Biochemist: How does this 94-residue minibinder sit on its target, a bacterial DUF433 domain-containing protein?

Target: MTAEAPVIHRDPEILGGTRVFVGTRVPMKTLLDYLEVGDSLDEFLDYFPSVGREQAIAALEMDASKR

Starting design: SKAEKAELRELIKKAGLSKKDLKEIQKAVLGSGDSHEKDKEKEAQKAFNAIIKAADKFGAGEIKDFAKRLFAKIPDLDEIILIFNTVFSEAIAQ

Modelled complex:
Amino acid sequence: MTAEAPVIHRDPEILGGTRVFVGTRVPMKTLLDYLEVGDSLDEFLDYFPSVGREQAIAALEMDASKR
Amino acid sequence: SKAEKAELRELIKKAGLSKKDLKEIQKAVLGSGDSHEKDKEKEAQKAFNAIIKAADKFGAGEIKDFAKRLFAKIPDLDEIILIFNTVFSEAIAQ
């Protein structure tokens, strides 16, 4: 498994170490929650433009592999 | 904390906010501030102003008062944001 530049990280100074998209204060869980309630990826990115599309896709791939 | 989350849940029910309104407030809490900001006091003031502005826009005066109490009581901005974000995510999911 090649290491890519991190798209999700924990920083104790950001939301108490919650997993967030790098460069933002937006939790990975927020993406998952929005998708669960029927929003598209594009709708989520419109709400949180600081999150990159590639970041969001990578996070979804990480979540899927965890399952 | 647990007590603060419970109070905010009740206030959201009373305010009758739509999913769209909840998402707008969550956007204000998370999306207006990026982690680029280095001055913690300035960052807190931006987050406070964004939450207050969003609460005013949707006529959620009790949520506005709750936010004022949290910012006066809790020195850690991240804890405040976690309280709002957790509860708003739950409400959006309903």

Structural biologist: Its helix 2 lies against target Pro27, Tyr34, Tyr47 and Phe48, while helix 5 reaches target Ile14, Leu15 and Tyr34. Binder Lys23 and Glu43 form salt bridges with target Asp39 and Arg25, respectively. All structures and binding changes here are computed, and none is confirmed by measurement.

Biochemist: What does the replacement A93L do?

Structural biologist: Computed binding goes up sharply. In helix 5, alanine only grazes target Val37, whereas leucine rests against target Asp33 and Glu36, probably covering more of that helix. Leu93 stays, and each step is compared with the best design so far.

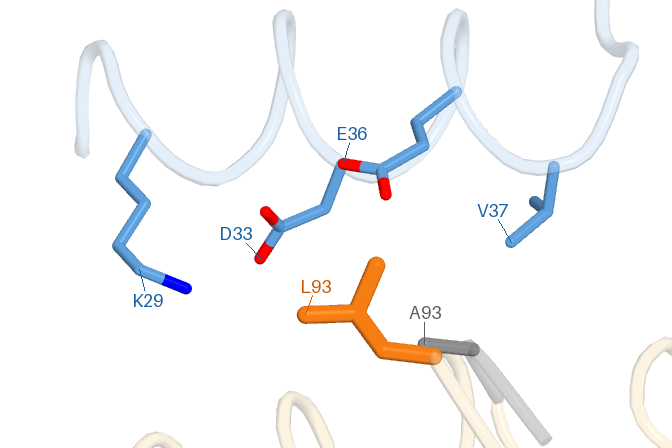
A93L, with the old side chain gray, the new one orange, and target Lys29, Asp33, Glu36 and Val37 blue. Each close-up shows one of several predicted models, with close polar atoms joined by dashes; only those that persist from model to model count as bonds in the text.

Biochemist: And D78Y with L93H?

Structural biologist: That is expected to be a much weaker binder. Binder Asp78, in helix 5, hydrogen-bonds to the target's Leu15 backbone and pairs with its Arg25. Losing that acid or the leucine could hurt, but the variant cannot be placed reliably, so the cause stays open.

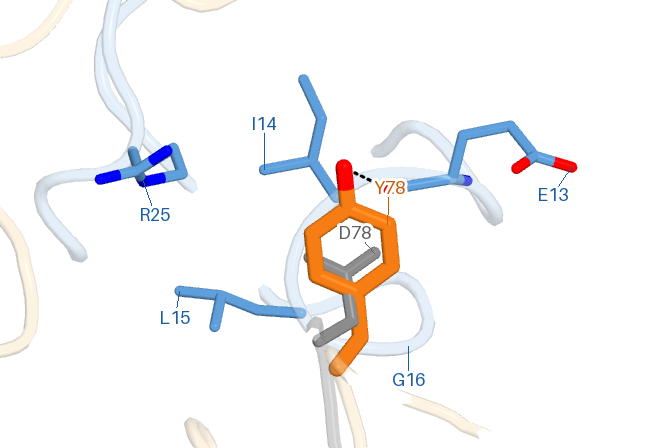
D78Y beside target Ile14, Leu15 and Arg25.

Biochemist: What about S35P with D78E?

Structural biologist: The pair is computed to be favorable, and both are kept. The loop serine has no steady partner, while proline meets target Ile14 and Thr24. Glutamate preserves aspartate's backbone hydrogen bond and salt bridge. Either replacement could supply the gain.

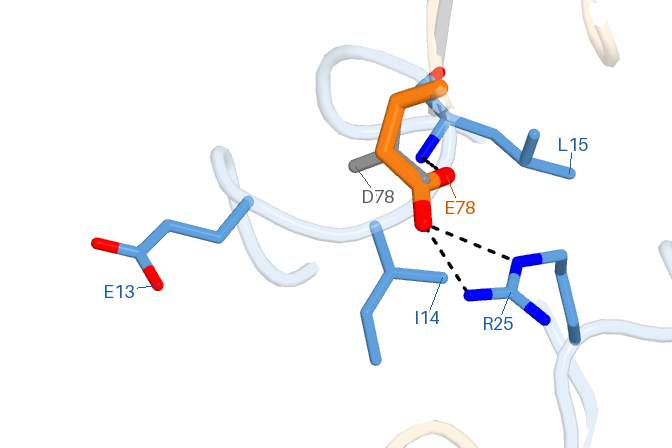
D78E near target Ile14, Leu15 and Arg25.

Biochemist: How does K23F fare?

Structural biologist: Computed binding goes down steeply. Like lysine, phenylalanine at this helix 2 position lies against target Tyr34 and Tyr47, and it adds target Val37. It cannot form the salt bridge to target Asp39, however, which seems to matter more.

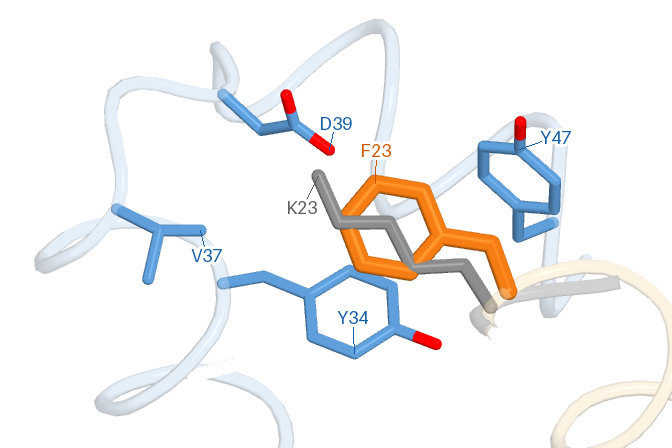
K23F among target Tyr34, Val37, Asp39 and Tyr47.

Biochemist: And L30D, along the same helix?

Structural biologist: It is computed to be highly unfavorable. Leucine nestles against target Pro27 and Phe48, and with aspartate no dependable binding arrangement emerges. Stripping water from a charge to set it on that nonpolar patch is probably costly.

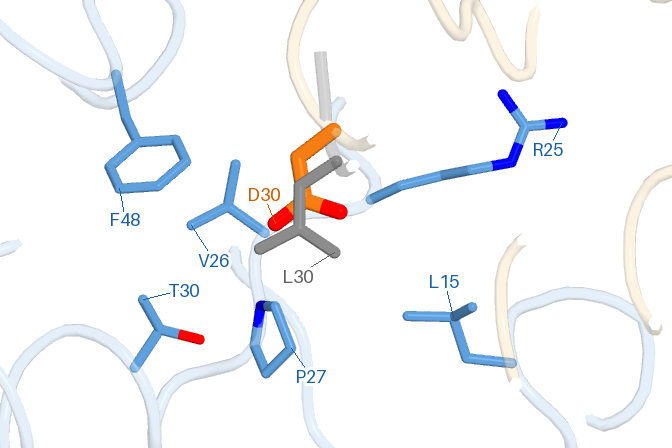
L30D facing target Pro27 and Phe48.

Biochemist: What comes of H36D with E62P?

Structural biologist: Computed binding is essentially unchanged, so neither is kept. The binder's loop loses its histidine contact with target Gly23, apparently a minor one. Position 62, in helix 4, has no lasting target contact either way.

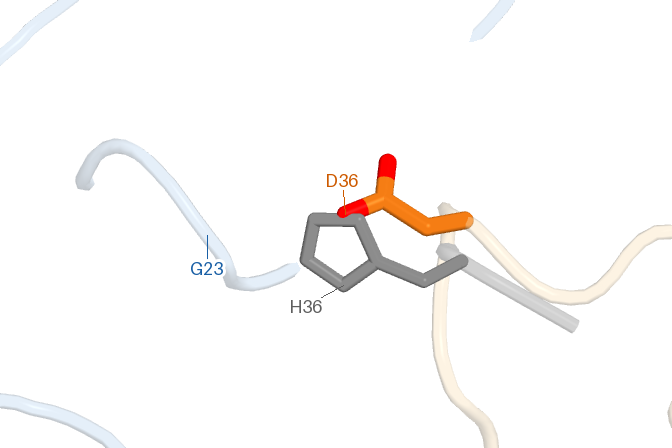
H36D near target Gly23.

Biochemist: And A47V with F88L?

Structural biologist: This is expected to be a stronger binder, and both carry forward. Valine in helix 3 just reaches target Arg25, unlike alanine, and binder Glu78 now leans on that arginine too. Neither residue at binder position 88, in helix 5, holds a target contact. Such small shifts don't clearly explain the gain.

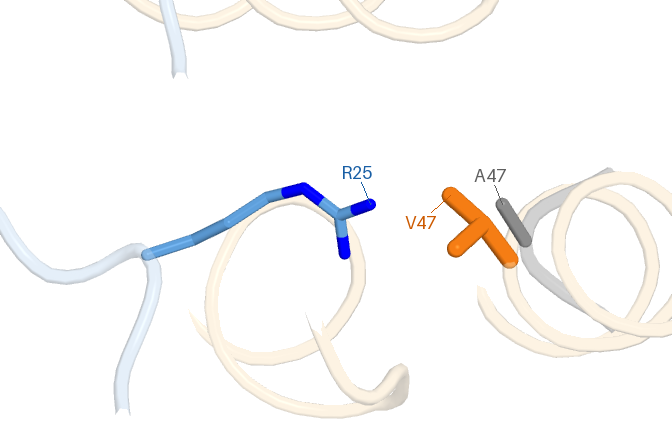
A47V beside target Arg25.

Biochemist: What does Q26E do?

Structural biologist: Computed binding goes down. Both side chains hydrogen-bond from helix 2 to target Tyr34, though binder Glu78 fits less closely against target Arg25. Perhaps the added charge suits this acidic face of the target poorly.

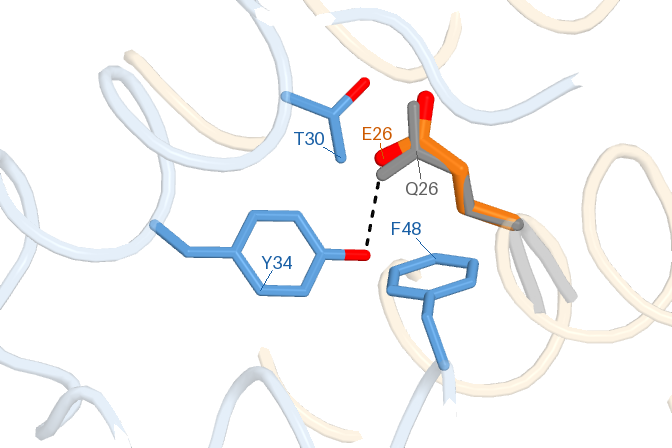
Q26E with target Thr30, Tyr34 and Phe48.

Biochemist: How about I81K with L93I?

Structural biologist: Together they are computed to be unfavorable. Binder Ile81, in helix 5, rests on target Leu15 and Arg25, whereas lysine brings a positive charge near that arginine. Binder Ile93 keeps target Asp33 but loses Glu36, and binder Pro35 loses its contacts. Repulsion and looser packing may both contribute.

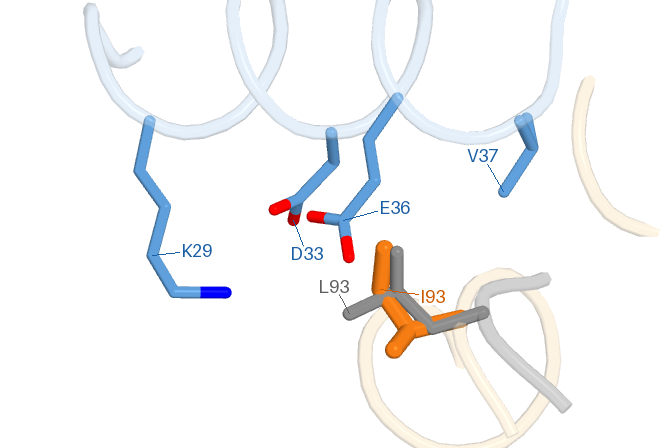
L93I beside target Asp33 and Glu36.

Biochemist: And E78M with I81V?

Structural biologist: A weaker binder is expected. Methionine touches target Ile14 and Arg25 but gives up the salt bridge and backbone hydrogen bond. The shorter valine keeps target Leu15 but no longer reaches Arg25. Either loss could be responsible.

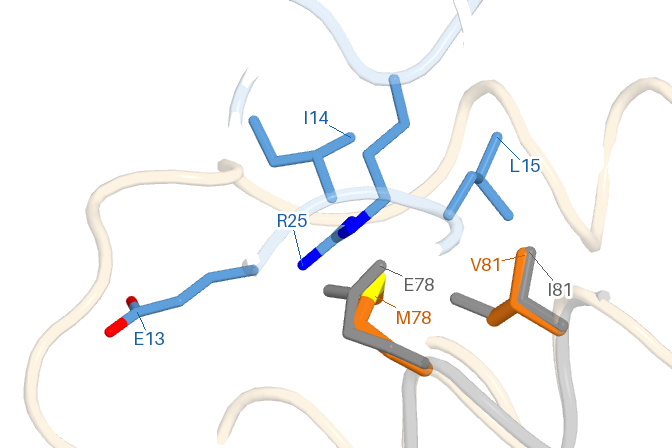
E78M and I81V near target Ile14, Leu15 and Arg25.

Biochemist: What happens with L30F and E78D?

Structural biologist: Computed binding goes far down. Phenylalanine still meets target Pro27 and Phe48, and aspartate retains the hydrogen bond and salt bridge, so the contacts offer little explanation. The ring may be too bulky, or the shorter acid less well placed.

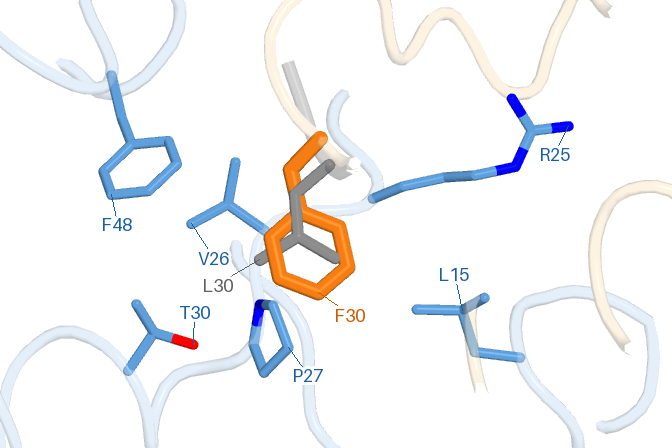
L30F facing target Pro27 and Phe48.

Biochemist: And Q26S with L93D?

Structural biologist: This step is computed to be strongly unfavorable. Serine keeps the hydrogen bond to target Tyr34, but aspartate puts a negative charge beside target Asp33 and Glu36, where leucine fits. Repulsion is plausible, despite new hydrogen bonds from binder Ser89, though serine at 26 may share the blame.

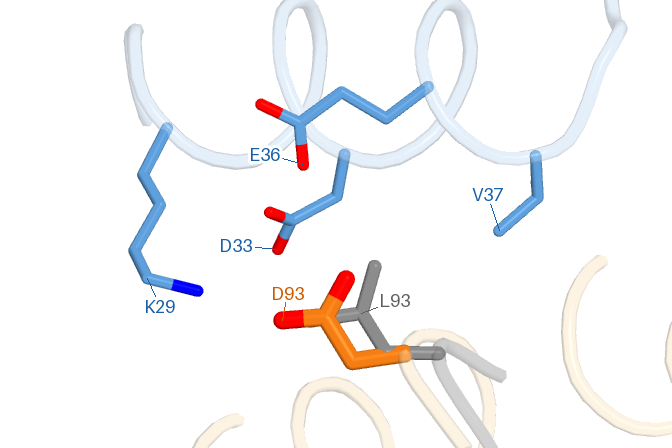
L93D beside target Asp33 and Glu36.

Biochemist: What about G31Q with F58L?

Structural biologist: Computed binding goes up, and both are retained. Glycine in helix 2 only skims target Phe48, while glutamine lies along target Phe48, Pro49 and Ser50 and hydrogen-bonds to that serine. Position 58, in helix 3, has no steady target contact before or after, so glutamine is the likelier contributor, though it isn't tested alone.

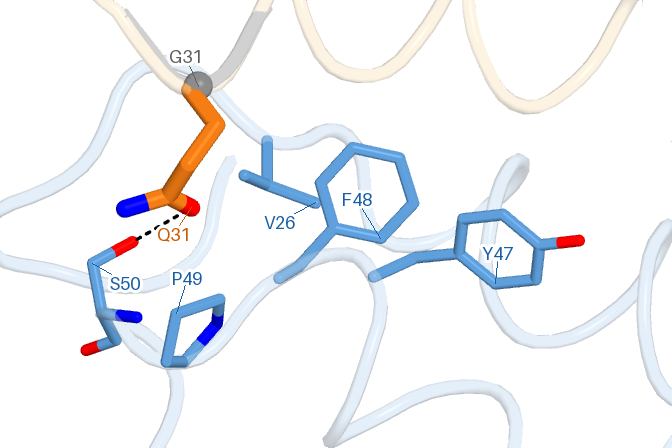
G31Q alongside target Phe48, Pro49 and Ser50.

Biochemist: And K20I with H36Q?

Structural biologist: Predicted binding stays about level, and neither is adopted. Lysine and isoleucine in helix 2 both merely brush target Tyr47, and glutamine loses only histidine's faint contacts with target Ile14 and Gly23. Both positions seem peripheral.

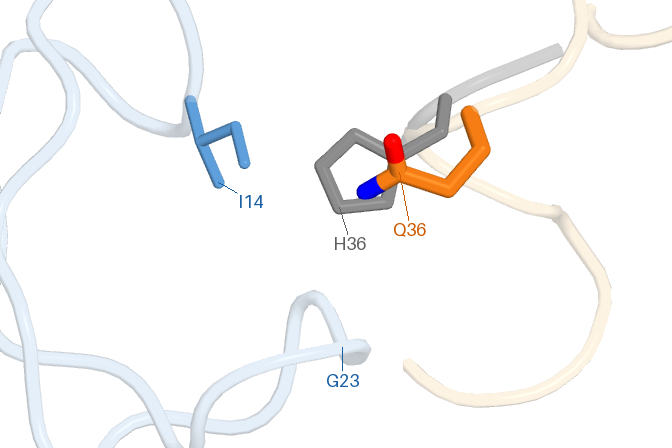
H36Q near target Ile14 and Gly23.

Biochemist: How does L82N fare?

Structural biologist: Computed binding hardly moves, so leucine remains. Its contact from helix 5 with target Leu15 mostly disappears with asparagine, suggesting that it contributes little.

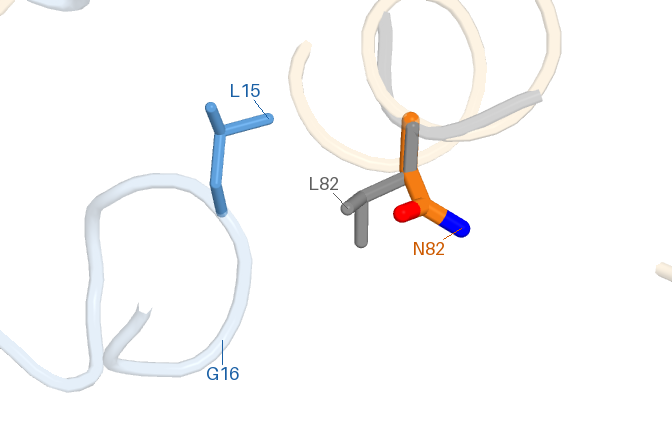
L82N beside target Leu15 and Gly16.

Biochemist: And A3E with E78D?

Structural biologist: That is expected to be a weaker binder. Position 3, in helix 1, engages the target in neither form. Aspartate hydrogen-bonds to the backbone of target Leu15 and Gly16, but loses glutamate's contacts with target Glu13 and Ile14 and its salt bridge to Arg25. Shorter reach is a likely cause, although A3E can't be excluded.

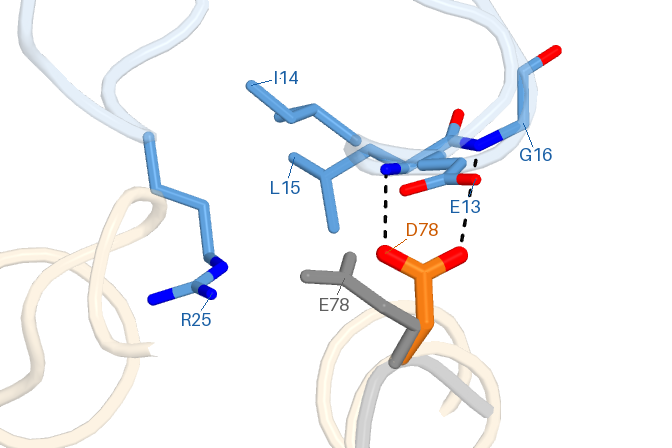
E78D among target Glu13, Ile14, Leu15, Gly16 and Arg25.

Biochemist: Which design is best overall?

Structural biologist: The one carrying G31Q, S35P, A47V, F58L, D78E, F88L and A93L, which is expected to be a much stronger binder than the start.

Its sequence: SKAEKAELRELIKKAGLSKKDLKEIQKAVLQSGDPHEKDKEKEAQKVFNAIIKAADKLGAGEIKDFAKRLFAKIPDLEEIILIFNTVLSEAILQ

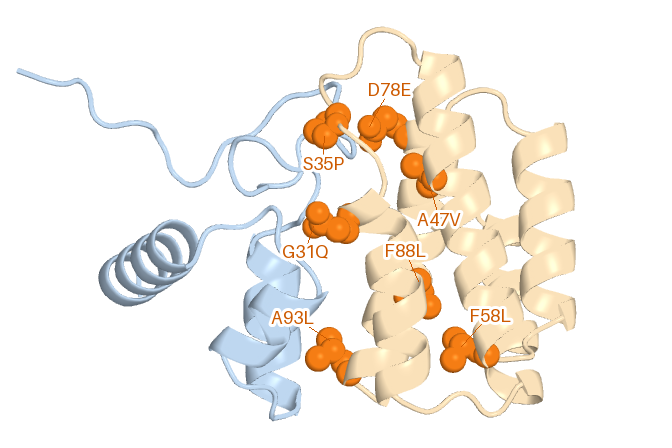
The final complex, with the target pale blue, the binder pale orange, and side chains that differ from the start as orange spheres.

Biochemist: So what does this target want from a binder?

Structural biologist: On helix 2, the predictions favor a positive Lys23 for target Asp39, a neutral Gln26 for target Tyr34, and an aliphatic Leu30 for target Pro27 and Phe48. On helix 5, they favor Leu93 lying against target Asp33.

With less certainty, because the replacements come in pairs, they also favor Gln31 hydrogen-bonding to target Ser50, Pro35 against target Ile14 and Thr24, a long acid at 78 spanning the target's Leu15 backbone and Arg25, and a nonpolar Ile81 beside it.

They disfavor acids at binder positions 26 and 30, and phenylalanine at 23. Probably also best avoided are an acid at 93, a positive charge at 81, a ring at 30 and an uncharged residue at 78.